# Mutating a minibinder against a TIGR03067 domain protein

A proline in one of the target's loops lay where the binder's first, second and third helices converged. The target was a TIGR03067 domain-containing protein from Verrucomicrobiota, or possibly one domain of it, and the binder was a helical minibinder of 91 residues.

Target sequence: MKRIAGILALFALSTFAMLADDLAQLEGKWSAKKTSPEGKSYTQVIEIKKDKFKFRIVGANDEVALYAEGTVKVETSGPFNVVKFTDIKAGASESDTQSIGDDRASIYMLGEGTWTVASNMDKERRNYKPSLDLYTKSAK

Starting binder: QNSQSLTPIQFMMYFMVFMKERPKDMSPEEAQQKIDQIMQSDVFDDLYEAKNLEQGDEVIEKYKDVDEDGREAYEEMKDFLEYIKEQRAQQ

Predicted structure:
């Protein structure tokens, strides 16, 4: 059931999503359910308010395994929509963070209530595999 | 002259389209699980490092005999590579 026809649609959609008001549409709380290589389910949660983000990896029983925060902005780069995360602090909890020192950038597609984000595409980042995350927006 | 090249962007665009064009009865969570499984596979790891279509072909040949557990990821990566080839041949 794997079909390839959607690649042409993706190219057309990427040009459609070049509007500068995407950050306003991203305001709110987004979640993506993920599965680790060991088969464990966890949730990535990102909250965006104005130009600030808060990111959490949440395991079973709502235990926070990772927290990060910082500044977020969106831009276009050629045919791509890019989200950038800067001034990043991360750690085990909101009260136990330290500066990361590096900015992060991802490409994305934004739809109605969905935000698909491709990250870690720079192969020189050695310690991070590429990821693709489908975020869905929470009601509140 | 990038008709032979493979880049990380092509993989991610392919997977982003898969998520958007998923079957109506496939939930976002199910689509995410399938993508996670594929991107955690050995065939994906090797193909993602390929720089061109020839290296891509070598990776696909390397994994042609994977067991049933690796079959879905192998077939998806084979389909990806064939799609790129078809697009280039139509230029």
């Amino acid at each position: 059931m794997k079909r390839i026809a959607g690649i042409l649609a993706l190219f057309a959609l990427s040009t459609f999503a070049m509007l500068a008001d995407d950050l306003a549409q991203l305001e709110g709380k987004w979640s993506a359910k993920k599965t680790s290589p060991e088969g464990k389910s966890y949730t990535q949660v990102i909250e965006i308010k104005k130009d600030k983000f808060k990111f959490r990896i949440v395991g079973a029983n709502d235990e926070v395994a990772l927290y990060a925060e910082g500044t977020v902005k969106v831009e276009t780069s050629g045919p791509f929509n890019v989200v950038k995360f800067t001034d990043i602090k991360a750690g085990a909890s909101e009260s136990d963070t330290q500066s990361i020192g590096d900015d992060r950038a991802s490409i994305y597609m934004l739809g109605e209530g969905t935000w698909t984000v491709a990250s870690n595409m720079d192969k020189e980042r050695r310690n991070y595999k590429p990821s693709l995350d489908l975020y869905t927006k929470s009601a509140k | 002259q990038n008709s032979q090249s493979l880049t990380p962007i092509q993989f991610m665009m392919y997977f982003m389209v898969f998520m958007k064009e998923r079957p109506k009865d496939m939930s976002p969570e199910e689509a995410q699980q399938k993508i996670d499984q594929i991107m955690q596979s050995d065939v994906f790891d090797d193909l993602y490092e390929a720089k061109n279509l020839e290296q891509g072909d070598e990776v696909i040949e390397k994994y042609k005999d994977v067991d049933e557990d690796g079959r879905e990821a192998y077939e998806e990566m084979k389909d990806f590579l064939e799609y790129i080839k078809e697009q280039r041949a139509q230029q």

All structures and binding changes were computed, not measured, and reflected how a prediction model judged each variant's interface.

That proline was Pro130. Initially, binder helix 1 covered a largely hydrophobic target surface including Phe80, Ile107, Met109 and Met121. Helix 2 ran along the target strands bearing Lys34, Thr35, Leu132 and Leu134, while helix 3 met the target's Lys129 and Pro130.

## 1. Glutamine 40 to asparagine

Changing glutamine 40 to asparagine in binder helix 2 was predicted to be beneficial. Glutamine had rested against target Pro37 and hydrogen-bonded to the backbone of target Thr35. Asparagine kept both contacts and added a bond to the neighbouring Ser36 backbone, so the shorter amide probably fitted this strand end better. This mutant became the running best.

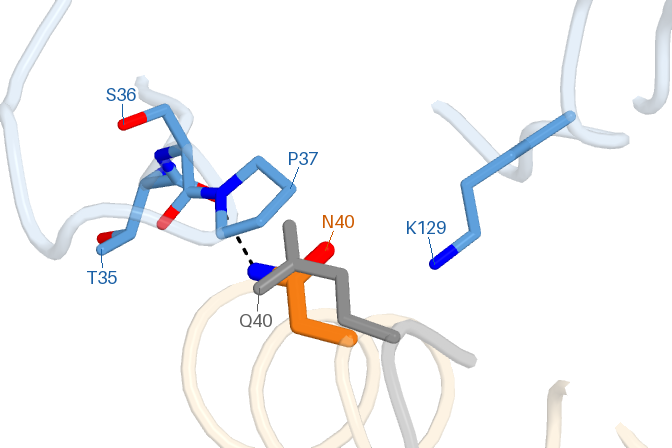
Glutamine 40 to asparagine, with the old side chain gray, the new one orange, and target Thr35, Ser36, Pro37 and Lys129 blue. In every panel, a dashed line is a polar contact in that particular model; a bond that most other predictions lack is treated as absent in the text.

## 2. Aspartate 36 to glutamate

Lengthening aspartate 36 to glutamate in binder helix 2 gave a far poorer predicted binder. Aspartate had lain against target Lys34, formed a salt bridge with it and bonded to the target's Thr35 backbone. Glutamate kept only the salt bridge, and binder Asn40 also lost its bond to Thr35. Charge alone was apparently insufficient, and aspartate stayed.

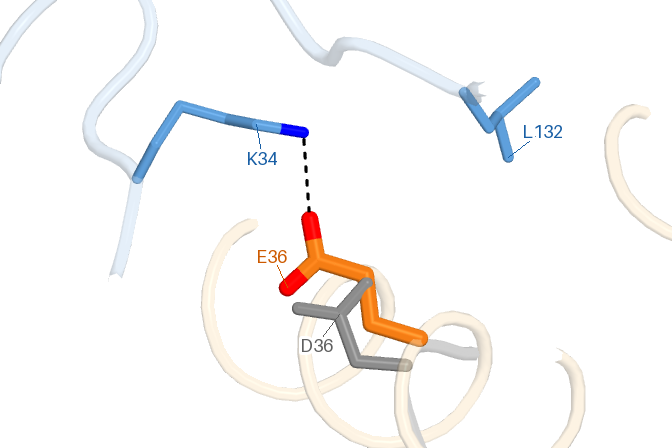
Aspartate 36 to glutamate near target Lys34 and Leu132, with the old binder laid onto the new pose.

## 3. Phenylalanine 44 to proline

The mutation of phenylalanine 44 to proline in binder helix 3 was expected to hurt greatly and was dropped. The ring had leaned on target Pro130. The model could not place the mutant reliably, but proline plausibly both removed that packing and disturbed the helix.

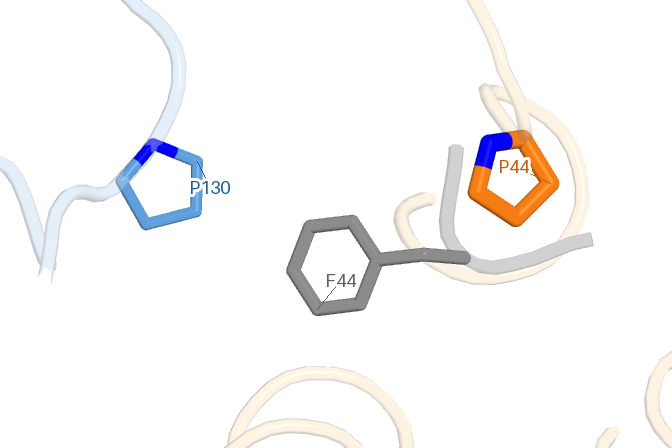
Phenylalanine 44 to proline beside target Pro130, with the mutant laid onto the earlier pose.

## 4. Aspartate 36 to serine and asparagine 40 to glycine

Pairing aspartate 36 to serine with asparagine 40 to glycine left the design much less likely to bind, by the model. The original helix 2 side chains had engaged the target from Lys34 to Pro37, and no dependable arrangement emerged without them. Neither mutation could be blamed alone, and neither was kept.

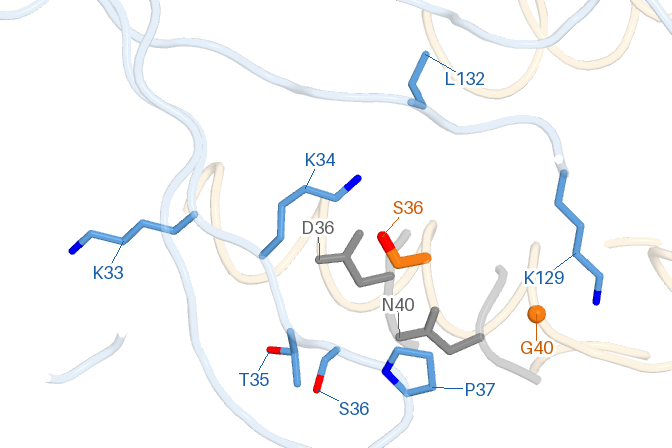
Aspartate 36 to serine and asparagine 40 to glycine, with target Lys33 through Pro37, Lys129 and Leu132.

## 5. Phenylalanine 44 to methionine

With phenylalanine 44 changed to methionine, the binder was predicted to bind more weakly. Methionine made no consistent contact in place of the ring's packing on target Pro130, and binder Met39 lost target Ser131. Since methionine suits helices, the loss suggested that the ring itself mattered. Phenylalanine remained.

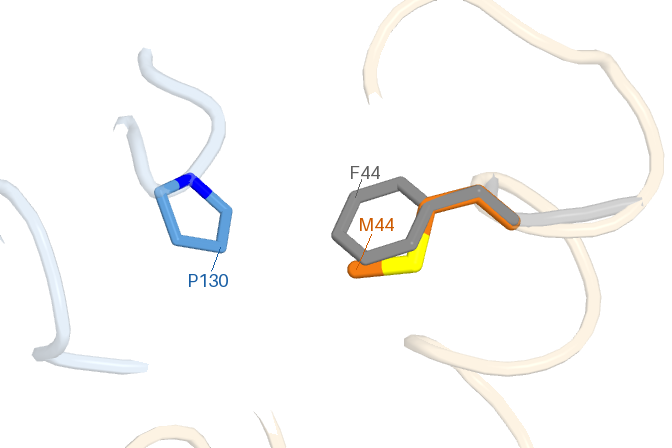
Phenylalanine 44 to methionine, with target Pro130.

## 6. Aspartate 36 to tryptophan

Enlarging the binder's aspartate 36 to tryptophan was predicted to be strongly deleterious, and the mutant was set aside. Its position on the target was uncertain. A bulky, neutral indole could not replace the salt bridge to target Lys34 and may have crowded the strand.

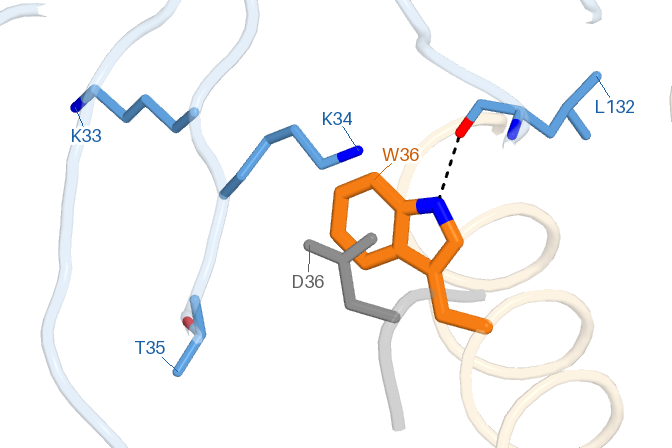
Aspartate 36 to tryptophan among target Lys33, Lys34, Thr35 and Leu132.

## 7. Aspartate 36 to glutamine

Mutating the binder's aspartate 36 to glutamine produced a much poorer predicted binder. Glutamine gave up target Lys34 and Thr35 and merely grazed target Leu132. The binder shifted, and its Gln32 lost a hydrogen bond to the target's Leu134 backbone. The site seemed to favor both a short side chain and a negative charge, and aspartate was retained.

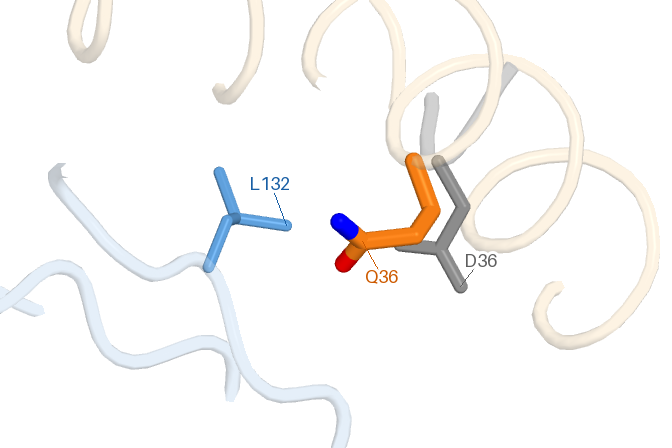
Aspartate 36 to glutamine near target Leu132, with the old binder laid onto the new pose.

## 8. Lysine 20 to glutamate

Switching lysine 20 to glutamate in binder helix 1 was predicted to be neutral. Lysine had only brushed target Met109, whereas glutamate settled against it. Neither formed a salt bridge with the target, which may explain why reversing the charge mattered so little. The running best was unchanged.

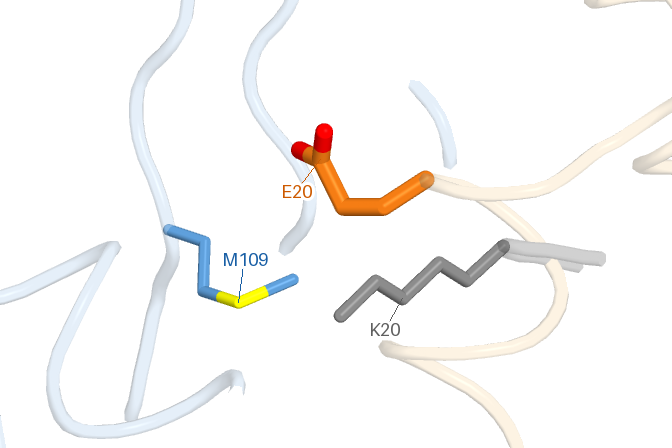
Lysine 20 to glutamate beside target Met109.

## 9. Lysine 20 to arginine and glutamate 29 to aspartate

The mutant combining lysine 20 to arginine with glutamate 29 to aspartate was predicted to bind more tightly. Arginine packed against target Met109 and hydrogen-bonded to target Ser14. In helix 2, aspartate kept glutamate's contact with target Lys33 and added a salt bridge to it. Binder Phe15 also reached target Leu132. Either mutation could have supplied the gain, and both were carried forward.

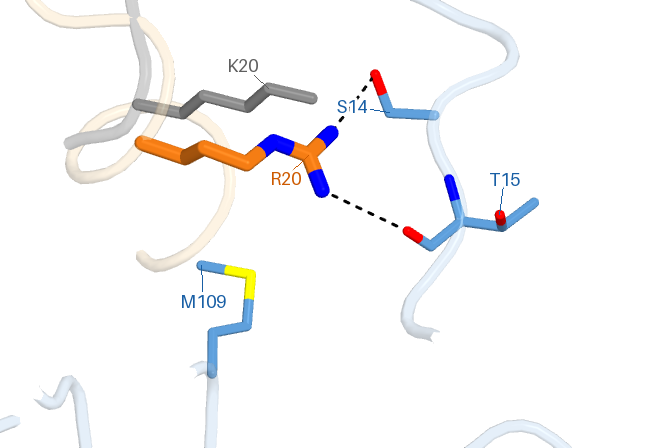
Lysine 20 to arginine with target Ser14, Thr15 and Met109, the old binder laid onto the new pose.

## 10. Methionine 12 to tyrosine and methionine 16 to leucine

Together, methionine 12 to tyrosine and methionine 16 to leucine in binder helix 1 were expected to hurt severely. Tyrosine gained a bond to the target's Ser131 backbone but lost target Ala118. Leucine held target Met109 and Thr116 while losing Ile107, Tyr108 and Leu132, and the binder moved. The flexible methionines probably followed this surface better, though the two effects were not separated. Both mutations were discarded.

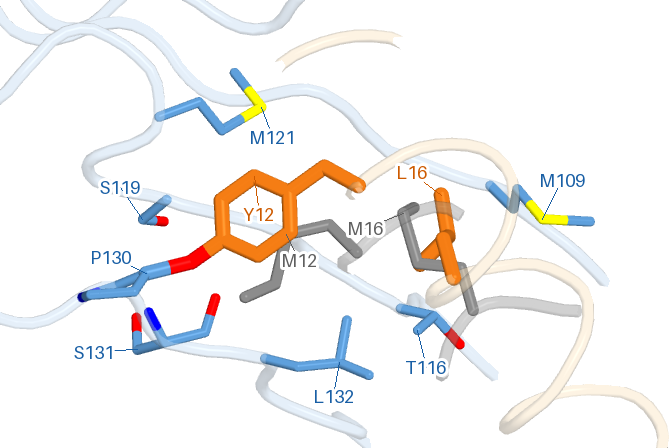
Methionine 12 to tyrosine and methionine 16 to leucine, with target residues including Met109, Thr116, Met121, Pro130 and Ser131.

## 11. Valine 17 to alanine and aspartate 36 to arginine

A binder carrying valine 17 to alanine and aspartate 36 to arginine was less likely to bind, by the model. As the binder shifted, its position 17 in helix 1 traded target Leu8 for Met109. Arginine touched target Thr35 but lacked aspartate's salt bridge and hydrogen bond. The contacts did not explain why this cost less than the earlier mutants at position 36. The pair was not adopted.

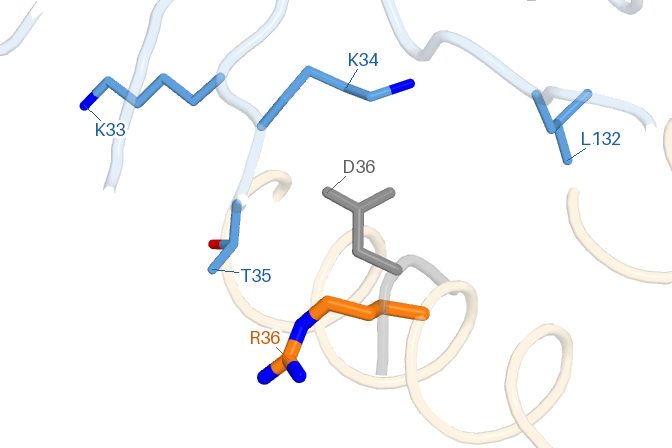
Aspartate 36 to arginine among target Lys33, Lys34, Thr35 and Leu132.

## 12. Phenylalanine 15 to methionine

After the change of phenylalanine 15 to methionine in helix 1, the binder was predicted to bind far more weakly. The ring had touched target Ile4 and Leu132, but methionine held neither, and binder Ile9 lost target Met121. A broad, rigid side chain may have been needed to span that space. Phenylalanine stayed.

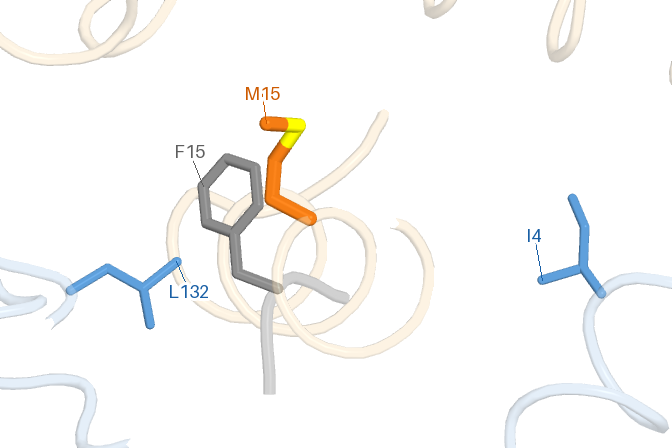
Phenylalanine 15 to methionine, with target Ile4 and Leu132.

## 13. Isoleucine 35 to lysine

Isoleucine 35 to lysine, in binder helix 2, was predicted to be deleterious and was not kept. Lysine preserved the packing on target Leu132, bonded to its backbone and reached target Leu134. However, it brought a positive charge close to target Lys34, the binder shifted, and binder Met19 lost target Thr116 and Leu134. Repulsion and displaced packing likely outweighed the new contacts.

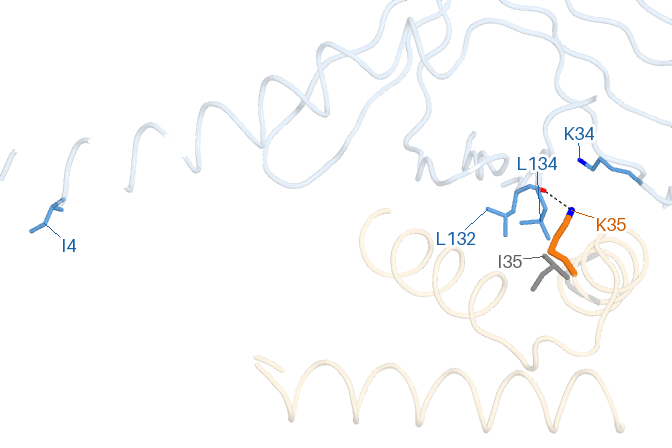
Isoleucine 35 to lysine, with target Ile4, Lys34, Leu132 and Leu134.

## 14. Methionine 12 to phenylalanine

Changing the binder's methionine 12 to phenylalanine yielded a poorer predicted binder. The ring met the same target residues, Ala118, Met121 and Pro130, but the binder moved, and its Ile9, Tyr14 and Met19 each lost packing. As with tyrosine here, aromatic bulk may have unseated helix 1. The running best kept methionine.

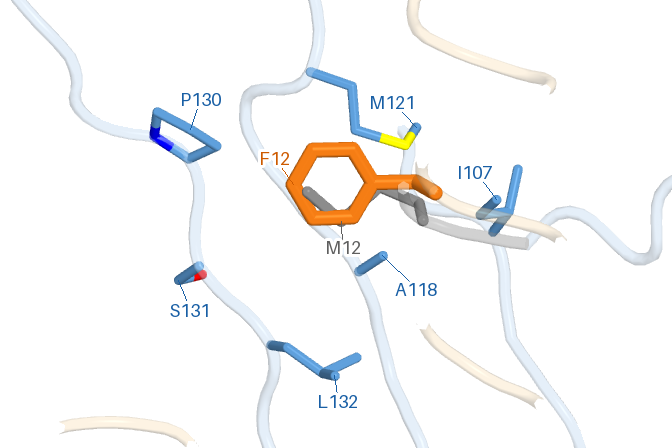
Methionine 12 to phenylalanine, with target residues including Ala118, Met121 and Pro130.

## 15. Phenylalanine 15 to leucine and glutamate 21 to glycine

Phenylalanine 15 to leucine plus glutamate 21 to glycine, both in binder helix 1, made the design much less likely to bind, by the model. Phenylalanine had contacted target Ile4 and Leu132, and glutamate target Phe11, but the mutant had no trustworthy placement. Loss of the ring, a helix loosened by glycine, or both could have been responsible. Neither mutation went forward.

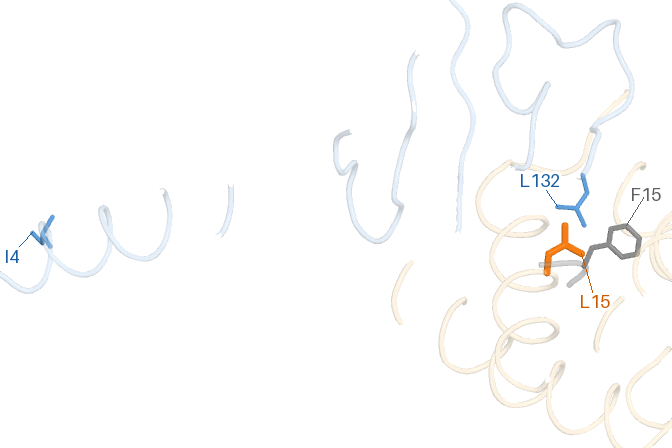
Phenylalanine 15 to leucine, with target Ile4 and Leu132.

## 16. Methionine 26 to tyrosine

In a binder loop, methionine 26 to tyrosine was expected to help. Neither residue made lasting contact with the target, so the effect was presumably indirect. The binder resettled, with its Arg20 gaining packing and a hydrogen bond at target Thr116 while its Tyr14 and Met19 lost contacts. That exchange did not clearly explain the gain. The mutant became the running best.

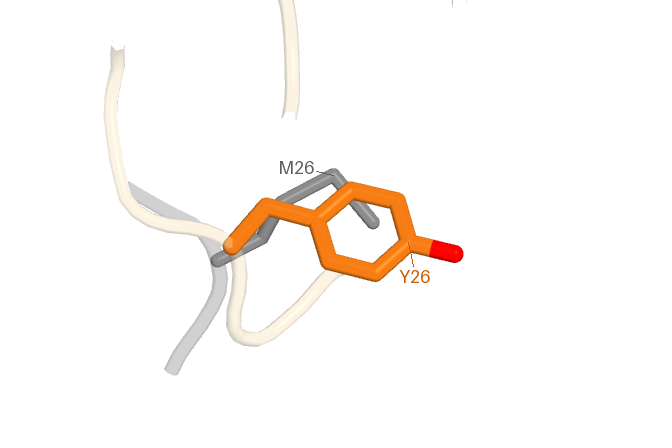
Methionine 26 to tyrosine, with no target residue close enough to be drawn.

## 17. Glutamine 4 to aspartate

Glutamine 4 to aspartate, in the binder's N-terminal loop, was expected to make little difference. Neither side chain engaged the target consistently. A salt bridge between binder Asp29 and target Lys33 reappeared without evident benefit, and the mutation was left out.

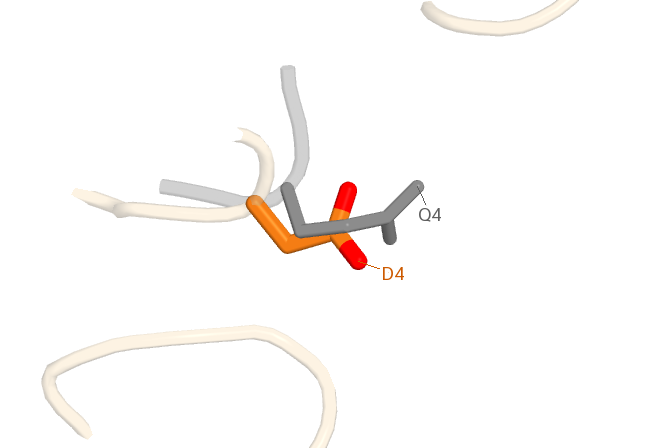
Glutamine 4 to aspartate, with no target residue near enough to show.

## 18. Serine 5 to glutamate and isoleucine 9 to proline

With serine 5 to glutamate and isoleucine 9 to proline, the binder was predicted to bind about as tightly as the running best. Loop position 5 had no stable target contact before or after. Proline kept target Phe80 but lost Ile107 and Met121, while binder Met16 gained target Ala118. Proline may have been tolerated because it sat near the start of helix 1. The pair was not carried forward.

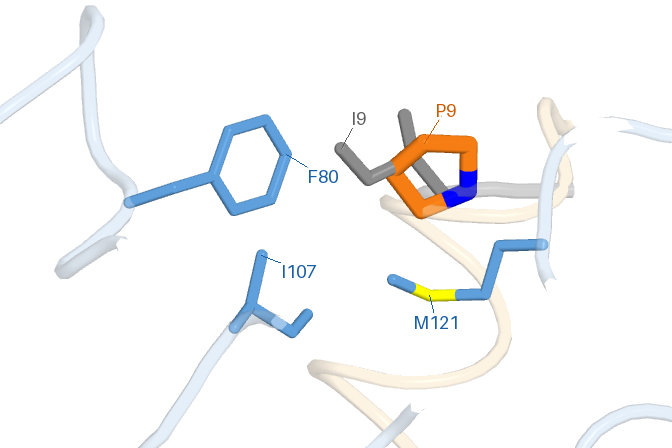
Isoleucine 9 to proline, with target Phe80, Ile107 and Met121.

## 19. Glutamine 32 to isoleucine

Mutating glutamine 32 to isoleucine in binder helix 2 was predicted to be highly deleterious. Glutamine had lain against target Lys34 and Leu134 and bonded to the backbone of target Leu132 and Leu134. Isoleucine's side chain could form no such bonds, a likely reason that the model found no convincing complex. Glutamine was retained.

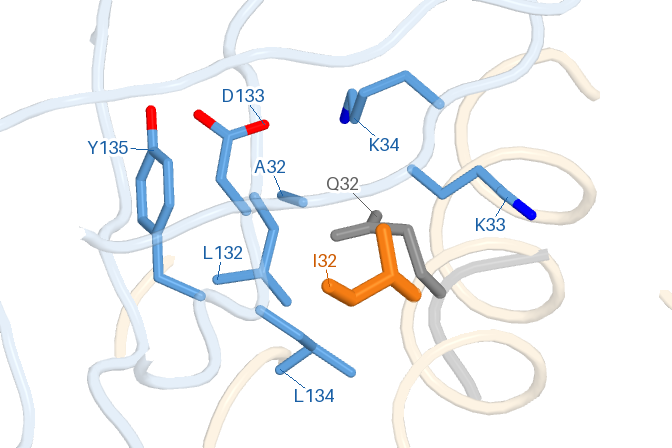
Glutamine 32 to isoleucine near target residues including Lys34, Leu132 and Leu134, with the mutant laid onto the earlier pose.

## The resulting design and the target's preferences

The overall best was mutant 16, a far better predicted binder than the start. It carried glutamine 40 to asparagine, lysine 20 to arginine, glutamate 29 to aspartate and methionine 26 to tyrosine.

Final binder: QNSQSLTPIQFMMYFMVFMRERPKDYSPDEAQQKIDQIMNSDVFDDLYEAKNLEQGDEVIEKYKDVDEDGREAYEEMKDFLEYIKEQRAQQ

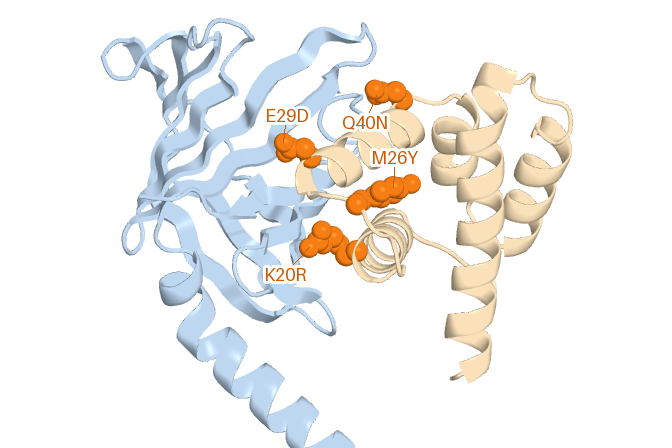
The final complex, with the target pale blue, the binder pale orange and side chains that differ from the start as orange spheres.

On binder helix 2, the predictions favored polar side chains sized to meet the target's backbone. Gln32 bonded to target Leu132 and Leu134, while Asp36 bonded to target Thr35 and paired with Lys34. Asparagine was preferred to glutamine at binder position 40, although only its contact with target Pro37 persisted in the final complex.

Elsewhere, the predictions favored hydrophobic residues of particular shapes: flexible methionines at binder positions 12 and 16, Phe15 and Ile35 against target Leu132, and Phe44 against target Pro130. Binder Asp45 and Glu49 paired with target Lys129 and Lys123, respectively, but were never varied. Binder Arg20 and Asp29 were tested only together, and Tyr26 was favored without a steady contact of its own. Binder positions 4, 5 and 9 tolerated the mutations tried.

By the model, the binder changes to avoid were replacing Asp36, even with glutamate, removing the amide at 32, and placing a positive charge at 35 beside target Lys34. The predictions also disfavored adding an aromatic ring at binder position 12 or giving up those at 15 and 44.